Target, the bromodomain of the Schizosaccharomyces pombe chromatin structure-remodeling complex subunit Rsc4: HNAPFDKTKFDEVLEALVGLKDNEGNPFDDIFEELPSKRYFPDYYQIIQKPICYKMMRNKAKTGKYLSMGDFYDDIRLMVSNAQTYNMPGSLVYECSVLIANTANSLESKD

Starting design, a 74-residue minibinder: MKILRLKLRGKPFKILGFKENGQSRILVLDEKTGEIIVSHTPNPLVDLEKDPDDDVIALARFRLQMFLPIEKLR

The predicted pose of the binder on its target:
């Protein structure tokens, strides 16, 4: 089911994802907050066609761009796909994205 | 040449930021073994030797997080 967008639920889900830690207790917190610098990582923008990060998702929620919770979860899936496209499998960023995907899918199934 | 250091999850790395053929390049090395983990060339207009040290360190950290196998952080 694609529930209507709910800002309180959005905040709860995003807080849960930002607060994730890996199996060794390490936080992920700043990796997905902003897009890579165009100054330092111009190749990212050649490879990734639809960049998205948590800061952009917060802005979309604030400005009414999400019509449903599914639209928000679609952005999470896009962010994960981007991370898995640009980063090497087995790298820290790649593996963090796997946990984000699993957690978000679990949270979405409970809506 | 800019020589900096960072720790990622307690493991030390050495950062070398320099120009090669007029273009900035950054190397990030395992400090204990000298192994080159990251070799990256930013935007051609960037001069890493003139950028703030904290920005160069953030670049190195972000690139390590993209490429370093998680096993090497244990």
């Amino acid at each position: 089911h694609n529930a209507p967008f709910d800002k309180t639920k959005f905040d709860e889900v995003l807080e849960a994802l930002v607060g994730l830690k890996d199996n060794e207790g390490n936080p992920f917190d700043d990796i997905f907050e902003e897009l890579p610098s165009k100054r330092y990582f111009p190749d990212y923008y050649q490879i990734i066609q639809k960049p998205i990060c948590y800061k952009m998702m917060r802005n979309k929620a604030k400005t009414g761009k999400y019509l449903s919770m599914g639209d928000f979860y679609d952005d999470i899936r896009l962010m994960v796909s981007n991370a898995q496209t640009y980063n090497m499998p087995g790298s820290l960023v790649y593996e963090c994205s796997v946990l984000i995907a699993n957690t978000a899918n679990s949270l979405e199934s409970k809506d | 040449m800019k020589i900096l250091r960072l720790k990622l999850r307690g493991k030390p790395f050495k950062i070398l930021g320099f120009k090669e053929n007029g273009q900035s390049r950054i190397l990030v090395l395992d400090e204990k073994t000298g192994e080159i983990i990251v070799s990256h060339t930013p935007n051609p207009l960037v001069d890493l030797e003139k950028d703030p040290d904290d920005d160069v360190i953030a670049l190195a950290r972000f690139r390590l997080q993209m490429f370093l196998p998680i096993e090497k952080l244990r």

The site consists mostly of loops. Target R39, Y40 and F41 meet binder loop residues, including V46 and D51, and binder helix 1. Target Y86 through V93 receive the end of that helix and the following loop, while the acidic target residues D22 and E24 pair with binder R9 and R74.

All structures and binding effects described here are computed, not measured. Each design applies its edits to the incumbent, the best binder so far.

## Design 1

The binder with M66L+R74Y is predicted to underperform the incumbent, here the starting design. In the incumbent, helix residue M66 rests against target Y86 and N87, and loop residue R74 forms a salt bridge with target E24. Leucine introduces a branch and tyrosine removes a charge, so either could be responsible, but the variant yields no reliable pose.

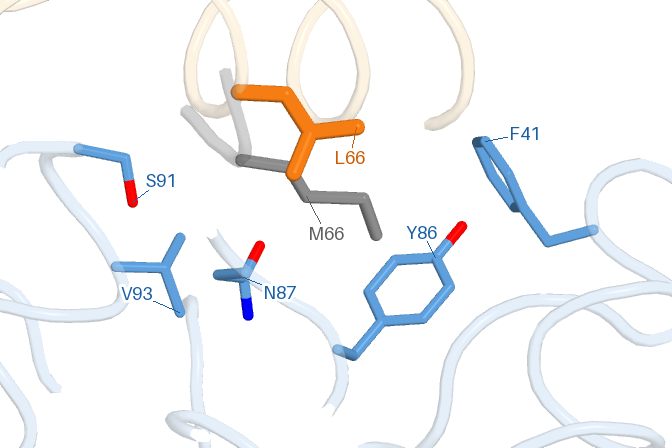
Binder M66L near target Y86 and N87, with the old side chain gray, the new one orange and target residues blue. In every panel, a dashed line is a polar contact in that particular model; the text follows the consensus of the predictions, so the two can differ.

## Design 2

With the incumbent as the baseline, D51H+F62M lowers predicted affinity. Binder D51 ordinarily forms a salt bridge with target R39 and a hydrogen bond with Y40, while helix residue F62 lies against target P36 and F41. The new contacts are uncertain, although losing the carboxylate is a plausible cost.

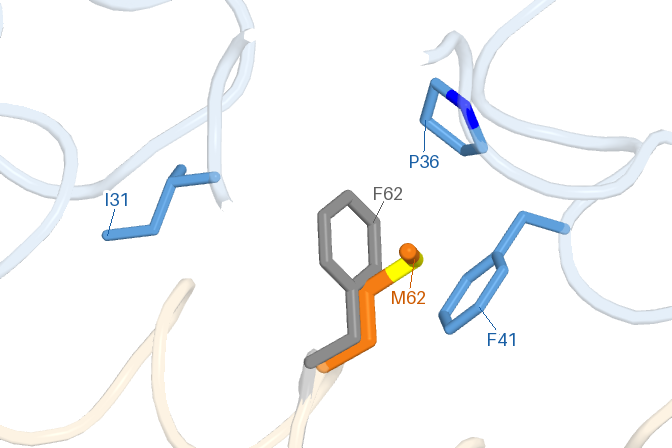
Binder F62M with target I31, P36 and F41.

## Design 3

The D51S+Q65F change decreases the binder's computed affinity. Serine cannot supply the charge that pairs with target R39, and phenylalanine adds bulk where helix residue Q65 meets target I31 and L92. No dependable model of the complex distinguishes these explanations.

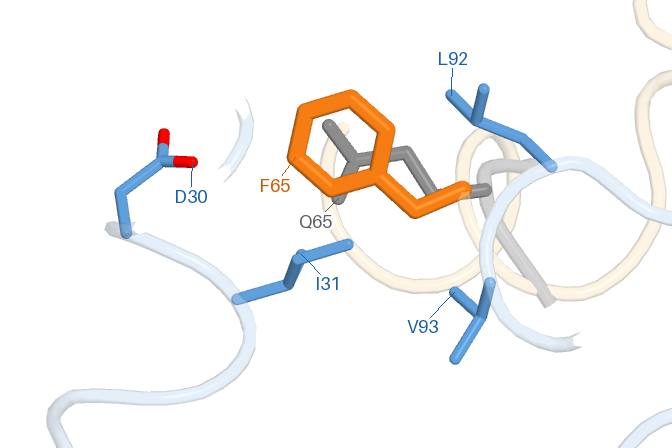
Binder Q65F with target D30, I31, L92 and V93.

## Design 4

The binder with V46Q+D55F is expected to bind more weakly than the incumbent. Loop residue V46 originally contacts target R39 and Y40, and helix residue D55 also meets target Y40. The larger replacements may crowd that tyrosine, but their placement is unresolved.

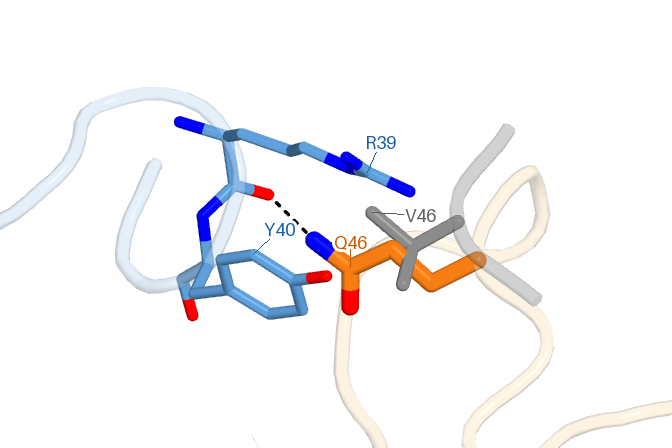
Binder V46Q beside target R39 and Y40.

## Design 5

Relative to the incumbent, L45Y+L68V greatly raises predicted affinity, and both loop edits carry forward. Binder L45 has no stable contact, whereas Y45 hydrogen-bonds to the backbone of target R39. Binder position 68 only grazes target G90 through L92, with valine also brushing M88.

Elsewhere, binder Q65 and M66 gain backbone hydrogen bonds to target L92 and M88, respectively, and binder P69 settles against target M88. Binder H40 and P42 lose their contacts. Better seating of the helix end may explain the gain, which cannot be assigned to either edit alone.

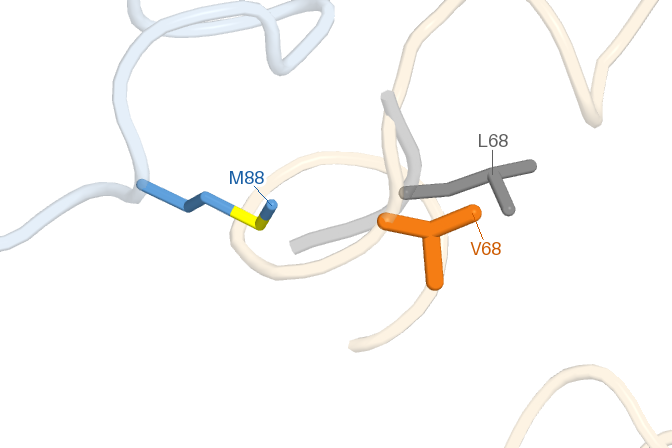
Binder L68V beside target M88.

## Design 6

Within the binder, F62L+I70T increases modelled affinity, giving a new incumbent. Binder L62 keeps the contact with target F41 but not P36. In the loop after the helix, T70 retains the backbone bond to target G90 and packing against L92, adding contact with target S91 and a hydrogen bond to E95. Binder R9 and Y45 lose their hydrogen bonds to the target backbone. Either the new hydroxyl or the smaller helix residue could outweigh those losses.

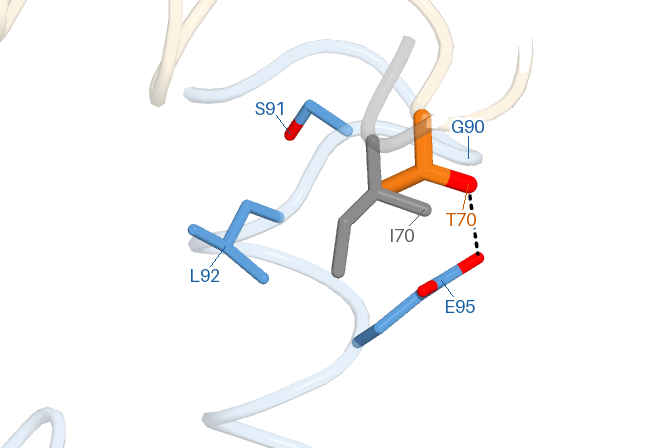
Binder I70T with target G90, S91, L92 and E95.

## Design 7

The binder with Y45L+R63H roughly matches the incumbent in predicted affinity and is not retained. Binder position 45 remains peripheral, and helix residue H63 meets target F41 as arginine does. Binder R9 regains its hydrogen bond to the backbone of target P27. Unless the edits offset each other, Y45 appears dispensable in this background.

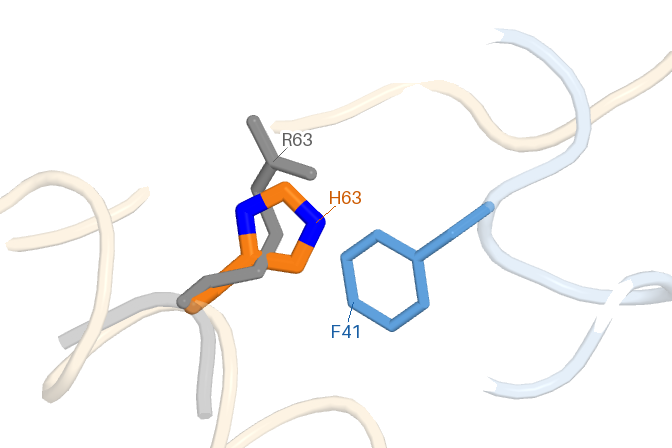
Binder R63H beside target F41.

## Design 8

Against the incumbent, V46W+T70H sharply lowers computed affinity. Binder W46 contacts target Y40 but no longer R39. Binder H70 keeps only the backbone bond to target G90, giving up S91, L92 and E95, and binder M66 loses target P36. Both rings may be too bulky for close seating.

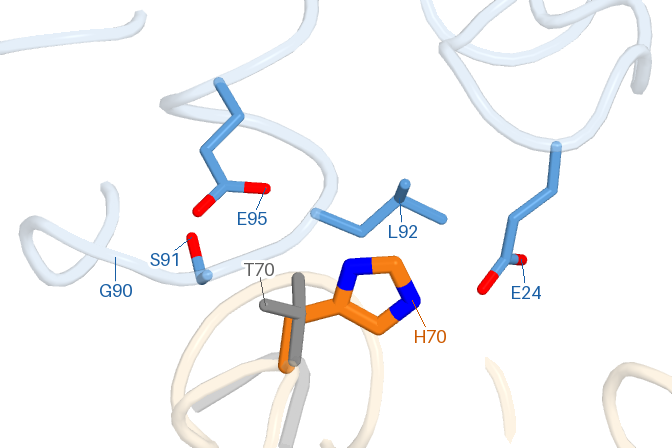
Binder T70H with target E24, G90, S91, L92 and E95.

## Design 9

The V46W+Q65V change decreases the binder's predicted affinity. Here W46 keeps both target R39 and Y40. Binder V65 preserves the backbone bonds to target L92 and V93 but trades packing against I31 for V93. The lost reach, or valine's low helix propensity, may outweigh a new salt bridge between binder R61 and target D30, although W46 could also contribute.

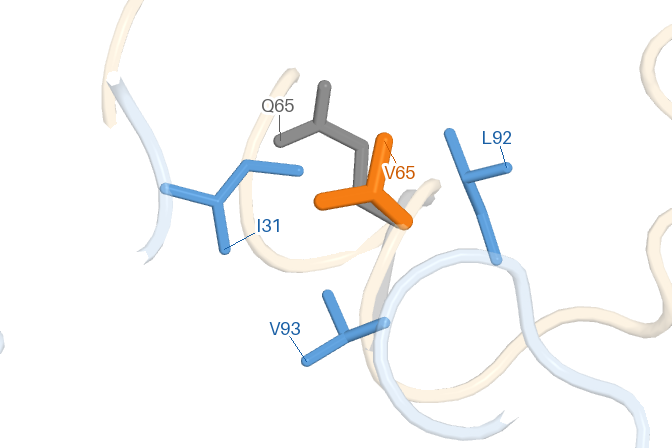
Binder Q65V with target I31, L92 and V93.

## Design 10

The binder with D55K+M66T falls far below the incumbent in modelled affinity. Binder K55 still contacts target Y40, but reverses a charge near target R39. Binder M66 spans target P36, F41, Y86 and N87, whereas T66 loses the first two while adding a hydrogen bond to N87. That bond may be poor compensation for a long nonpolar side chain bridging both parts of the site.

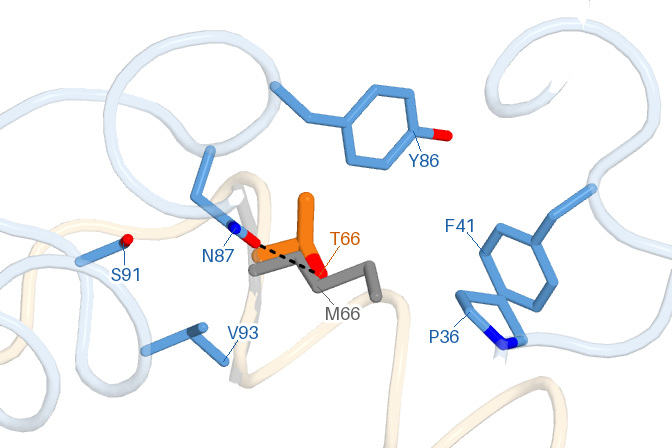
Binder M66T among target P36, F41, Y86 and N87.

## Design 11

With the incumbent as the baseline, Y45D+Q65E lowers expected affinity. Binder D45 loses tyrosine's glancing contact with target K38 and R39, and binder E65 keeps its backbone bonds but leaves target I31. Binder H40 and P42 recover contacts, while R9, R63 and M66 each lose some packing. The added charges may shift the binder into a less favorable position.

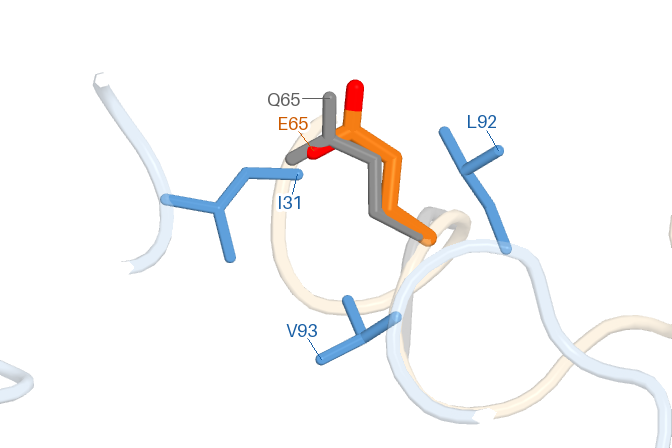
Binder Q65E with target I31, L92 and V93.

## Design 12

Within the binder, D51M+D55Y greatly decreases predicted affinity. M51 merely brushes target R39, without the salt bridge or the hydrogen bond to target Y40. Binder Y55 still meets that tyrosine, but binder V46 and L59 lose it, suggesting that the hold on this whole target loop loosens.

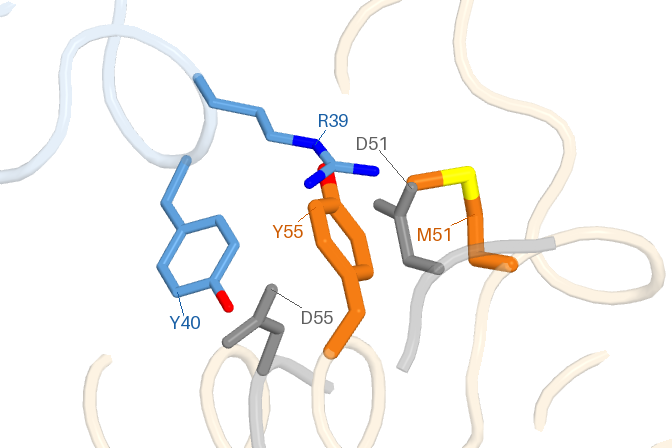
Binder D51M+D55Y beside target R39 and Y40.

## Design 13

The binder with D47W+L59S is predicted to underperform the incumbent by a wide margin. Loop residue D47 grazes target R39, while W47 has no lasting contact. In the helix, S59 still touches target Y40 and F41, yet binder D51 loses both polar interactions and M66 loses target P36. Leucine's nonpolar bulk may support the surrounding contacts, or tryptophan may disturb the binder loop.

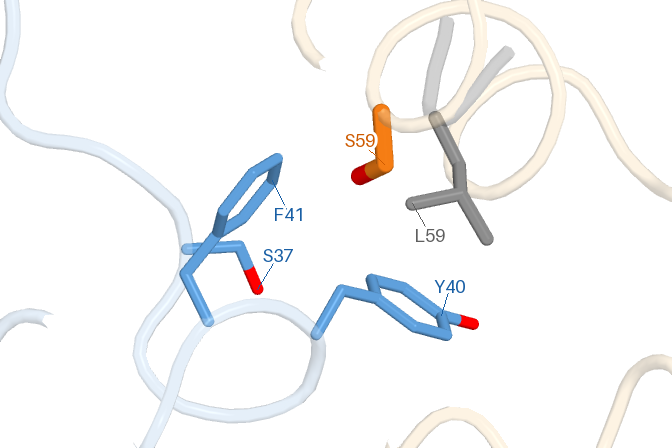
Binder L59S with target S37, Y40 and F41.

## Design 14

Relative to the incumbent, L62A+T70I raises computed affinity, and both edits carry forward. Binder A62 still contacts target F41. The restored I70 keeps target G90 and L92 but gives up S91 and E95, so the contacts do not explain the gain.

This binder differs from design 5 only by F62A and ranks above it, which supports alanine over phenylalanine there. Its small size and high helix propensity are possible reasons.

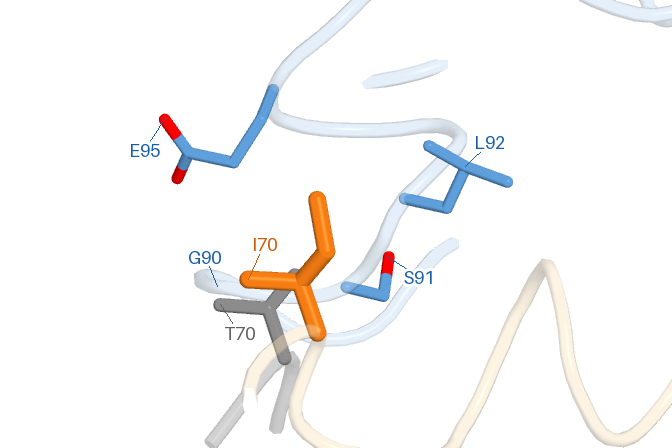
Binder T70I with target G90, S91, L92 and E95.

## Design 15

The M66L+F67S change sharply decreases the binder's modelled affinity. Binder L66 touches only target F41 and V93, losing P36, Y86, N87 and the hydrogen bonds to M88 and S91. In the adjoining loop, S67 lacks phenylalanine's contact with target Y86. Together the edits appear to unseat the end of the helix.

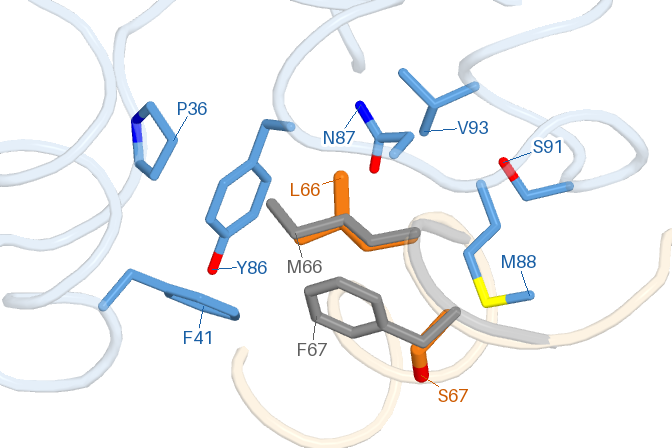
Binder M66L+F67S among target P36, F41, Y86, N87 and V93.

## Design 16

The binder with L59F+I70V is predicted to bind about as well as the incumbent, which stays in place. Binder F59 retains target Y40 and F41, and binder V70 retains target G90 and L92. Both positions seem to tolerate some variation in hydrophobic size.

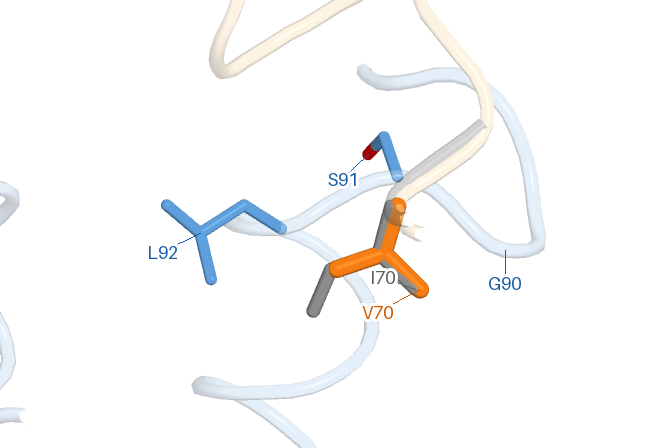
Binder I70V with target G90, S91 and L92.

## Design 17

Against the incumbent, D51K+D55N greatly lowers predicted affinity. The edits remove two binder carboxylates beside target Y40 and replace the partner of target R39 with a positive residue. Charge repulsion is a reasonable inference, although no trustworthy pose is available.

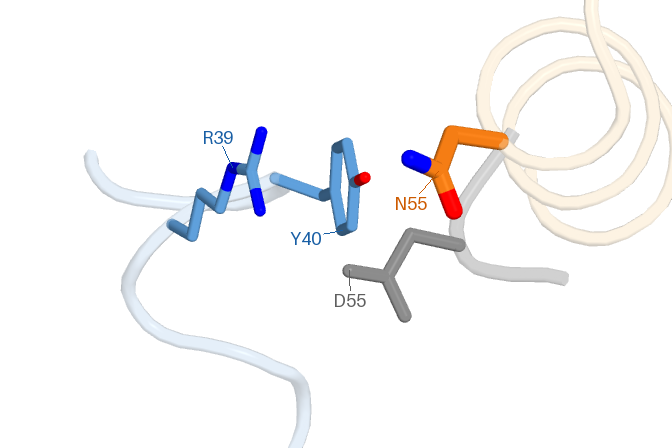
Binder D55N beside target R39 and Y40.

## Design 18

Within the binder, D51V+F67M causes a large decrease in computed affinity. V51 rests against target Y40 but makes neither of aspartate's polar interactions. Binder M67 leaves target Y86 and only skims M88 and S91. Binder N43 and D55 gain interactions, but V46, L59 and M66 lose packing. Nonpolar contact may be an inadequate substitute at position 51, though the lost aromatic ring could also matter.

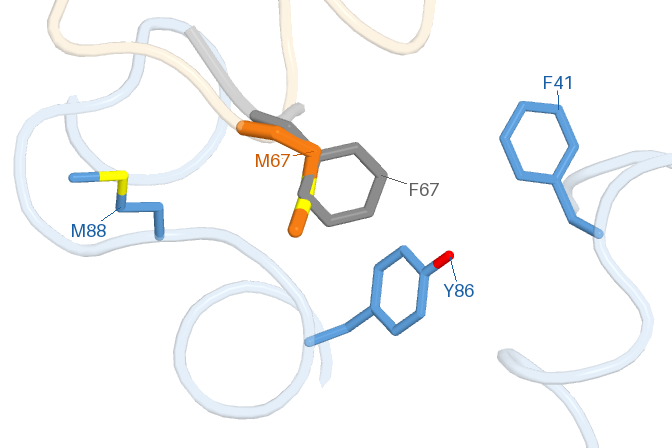
Binder F67M with target F41, Y86 and M88.

## Design 19

The binder with R9K+L48A is expected to bind far more weakly than the incumbent. Loop residue R9 forms salt bridges with target D22 and E24 and contacts N26 and L92, whereas binder L48 only brushes target Y40. Lysine keeps the charge but may not reproduce arginine's broad hydrogen bonding, and alanine could alter its own loop. The variant cannot be placed with confidence, leaving both possibilities open.

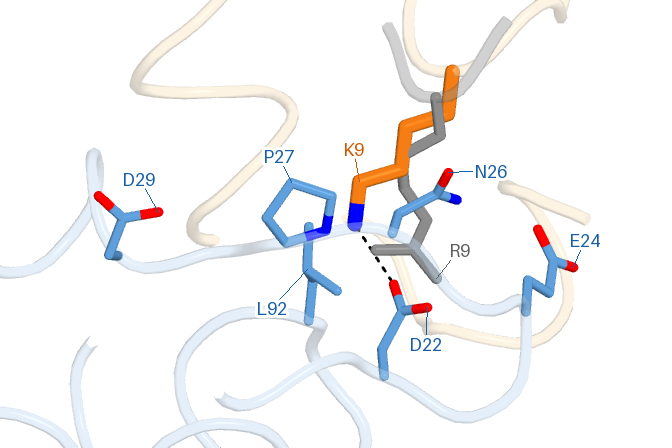
Binder R9K among target D22, E24, N26 and L92.

## Final design and target preferences

The best binder overall is design 14: MKILRLKLRGKPFKILGFKENGQSRILVLDEKTGEIIVSHTPNPYVDLEKDPDDDVIALARARLQMFVPIEKLR

It carries L45Y+F62A+L68V relative to the start and ranks far above it in predicted binding. Its interface is modelled with confidence and includes the hydrogen bond from binder Y45 to the backbone of target R39.

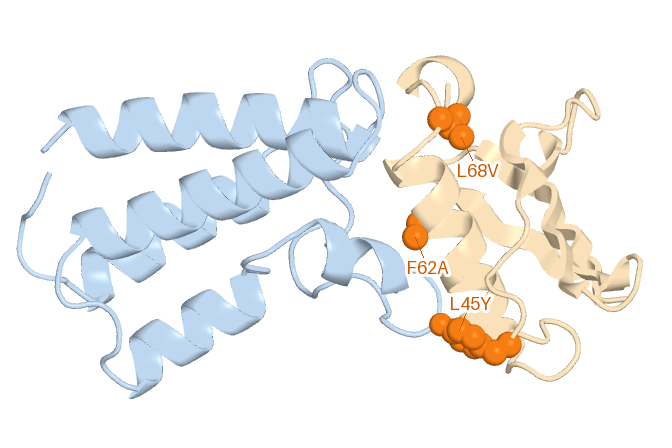
The final complex, with the target pale blue, the binder pale orange and side chains that differ from the start as orange spheres.

The predictions favor a hydrophobic center flanked by charge pairs, although paired edits make most single-residue assignments tentative. At the center, binder position 66 suits a long, flexible methionine reaching target P36, F41, Y86 and N87, with aromatic binder F67 alongside. Binder positions 65, 66 and 70 add backbone hydrogen bonds along target M88 through V93, with glutamine the preferred residue tried at 65. On one flank, target R39 and Y40 favor aspartate at binder position 51, supported by compact V46 and D55. On the other, target D22 and E24 pair with binder R9 and R74.

Binder position 59 accepts leucine or phenylalanine, 62 favors alanine over phenylalanine, and 70 accommodates the beta-branched isoleucine, valine and threonine. Y45 and V68 are favored as a pair, although Y45 may be replaceable. The predictions argue against removing the charge at 51, enlarging 46 or 55, shortening or branching M66, and giving up R9 or the ring at 67.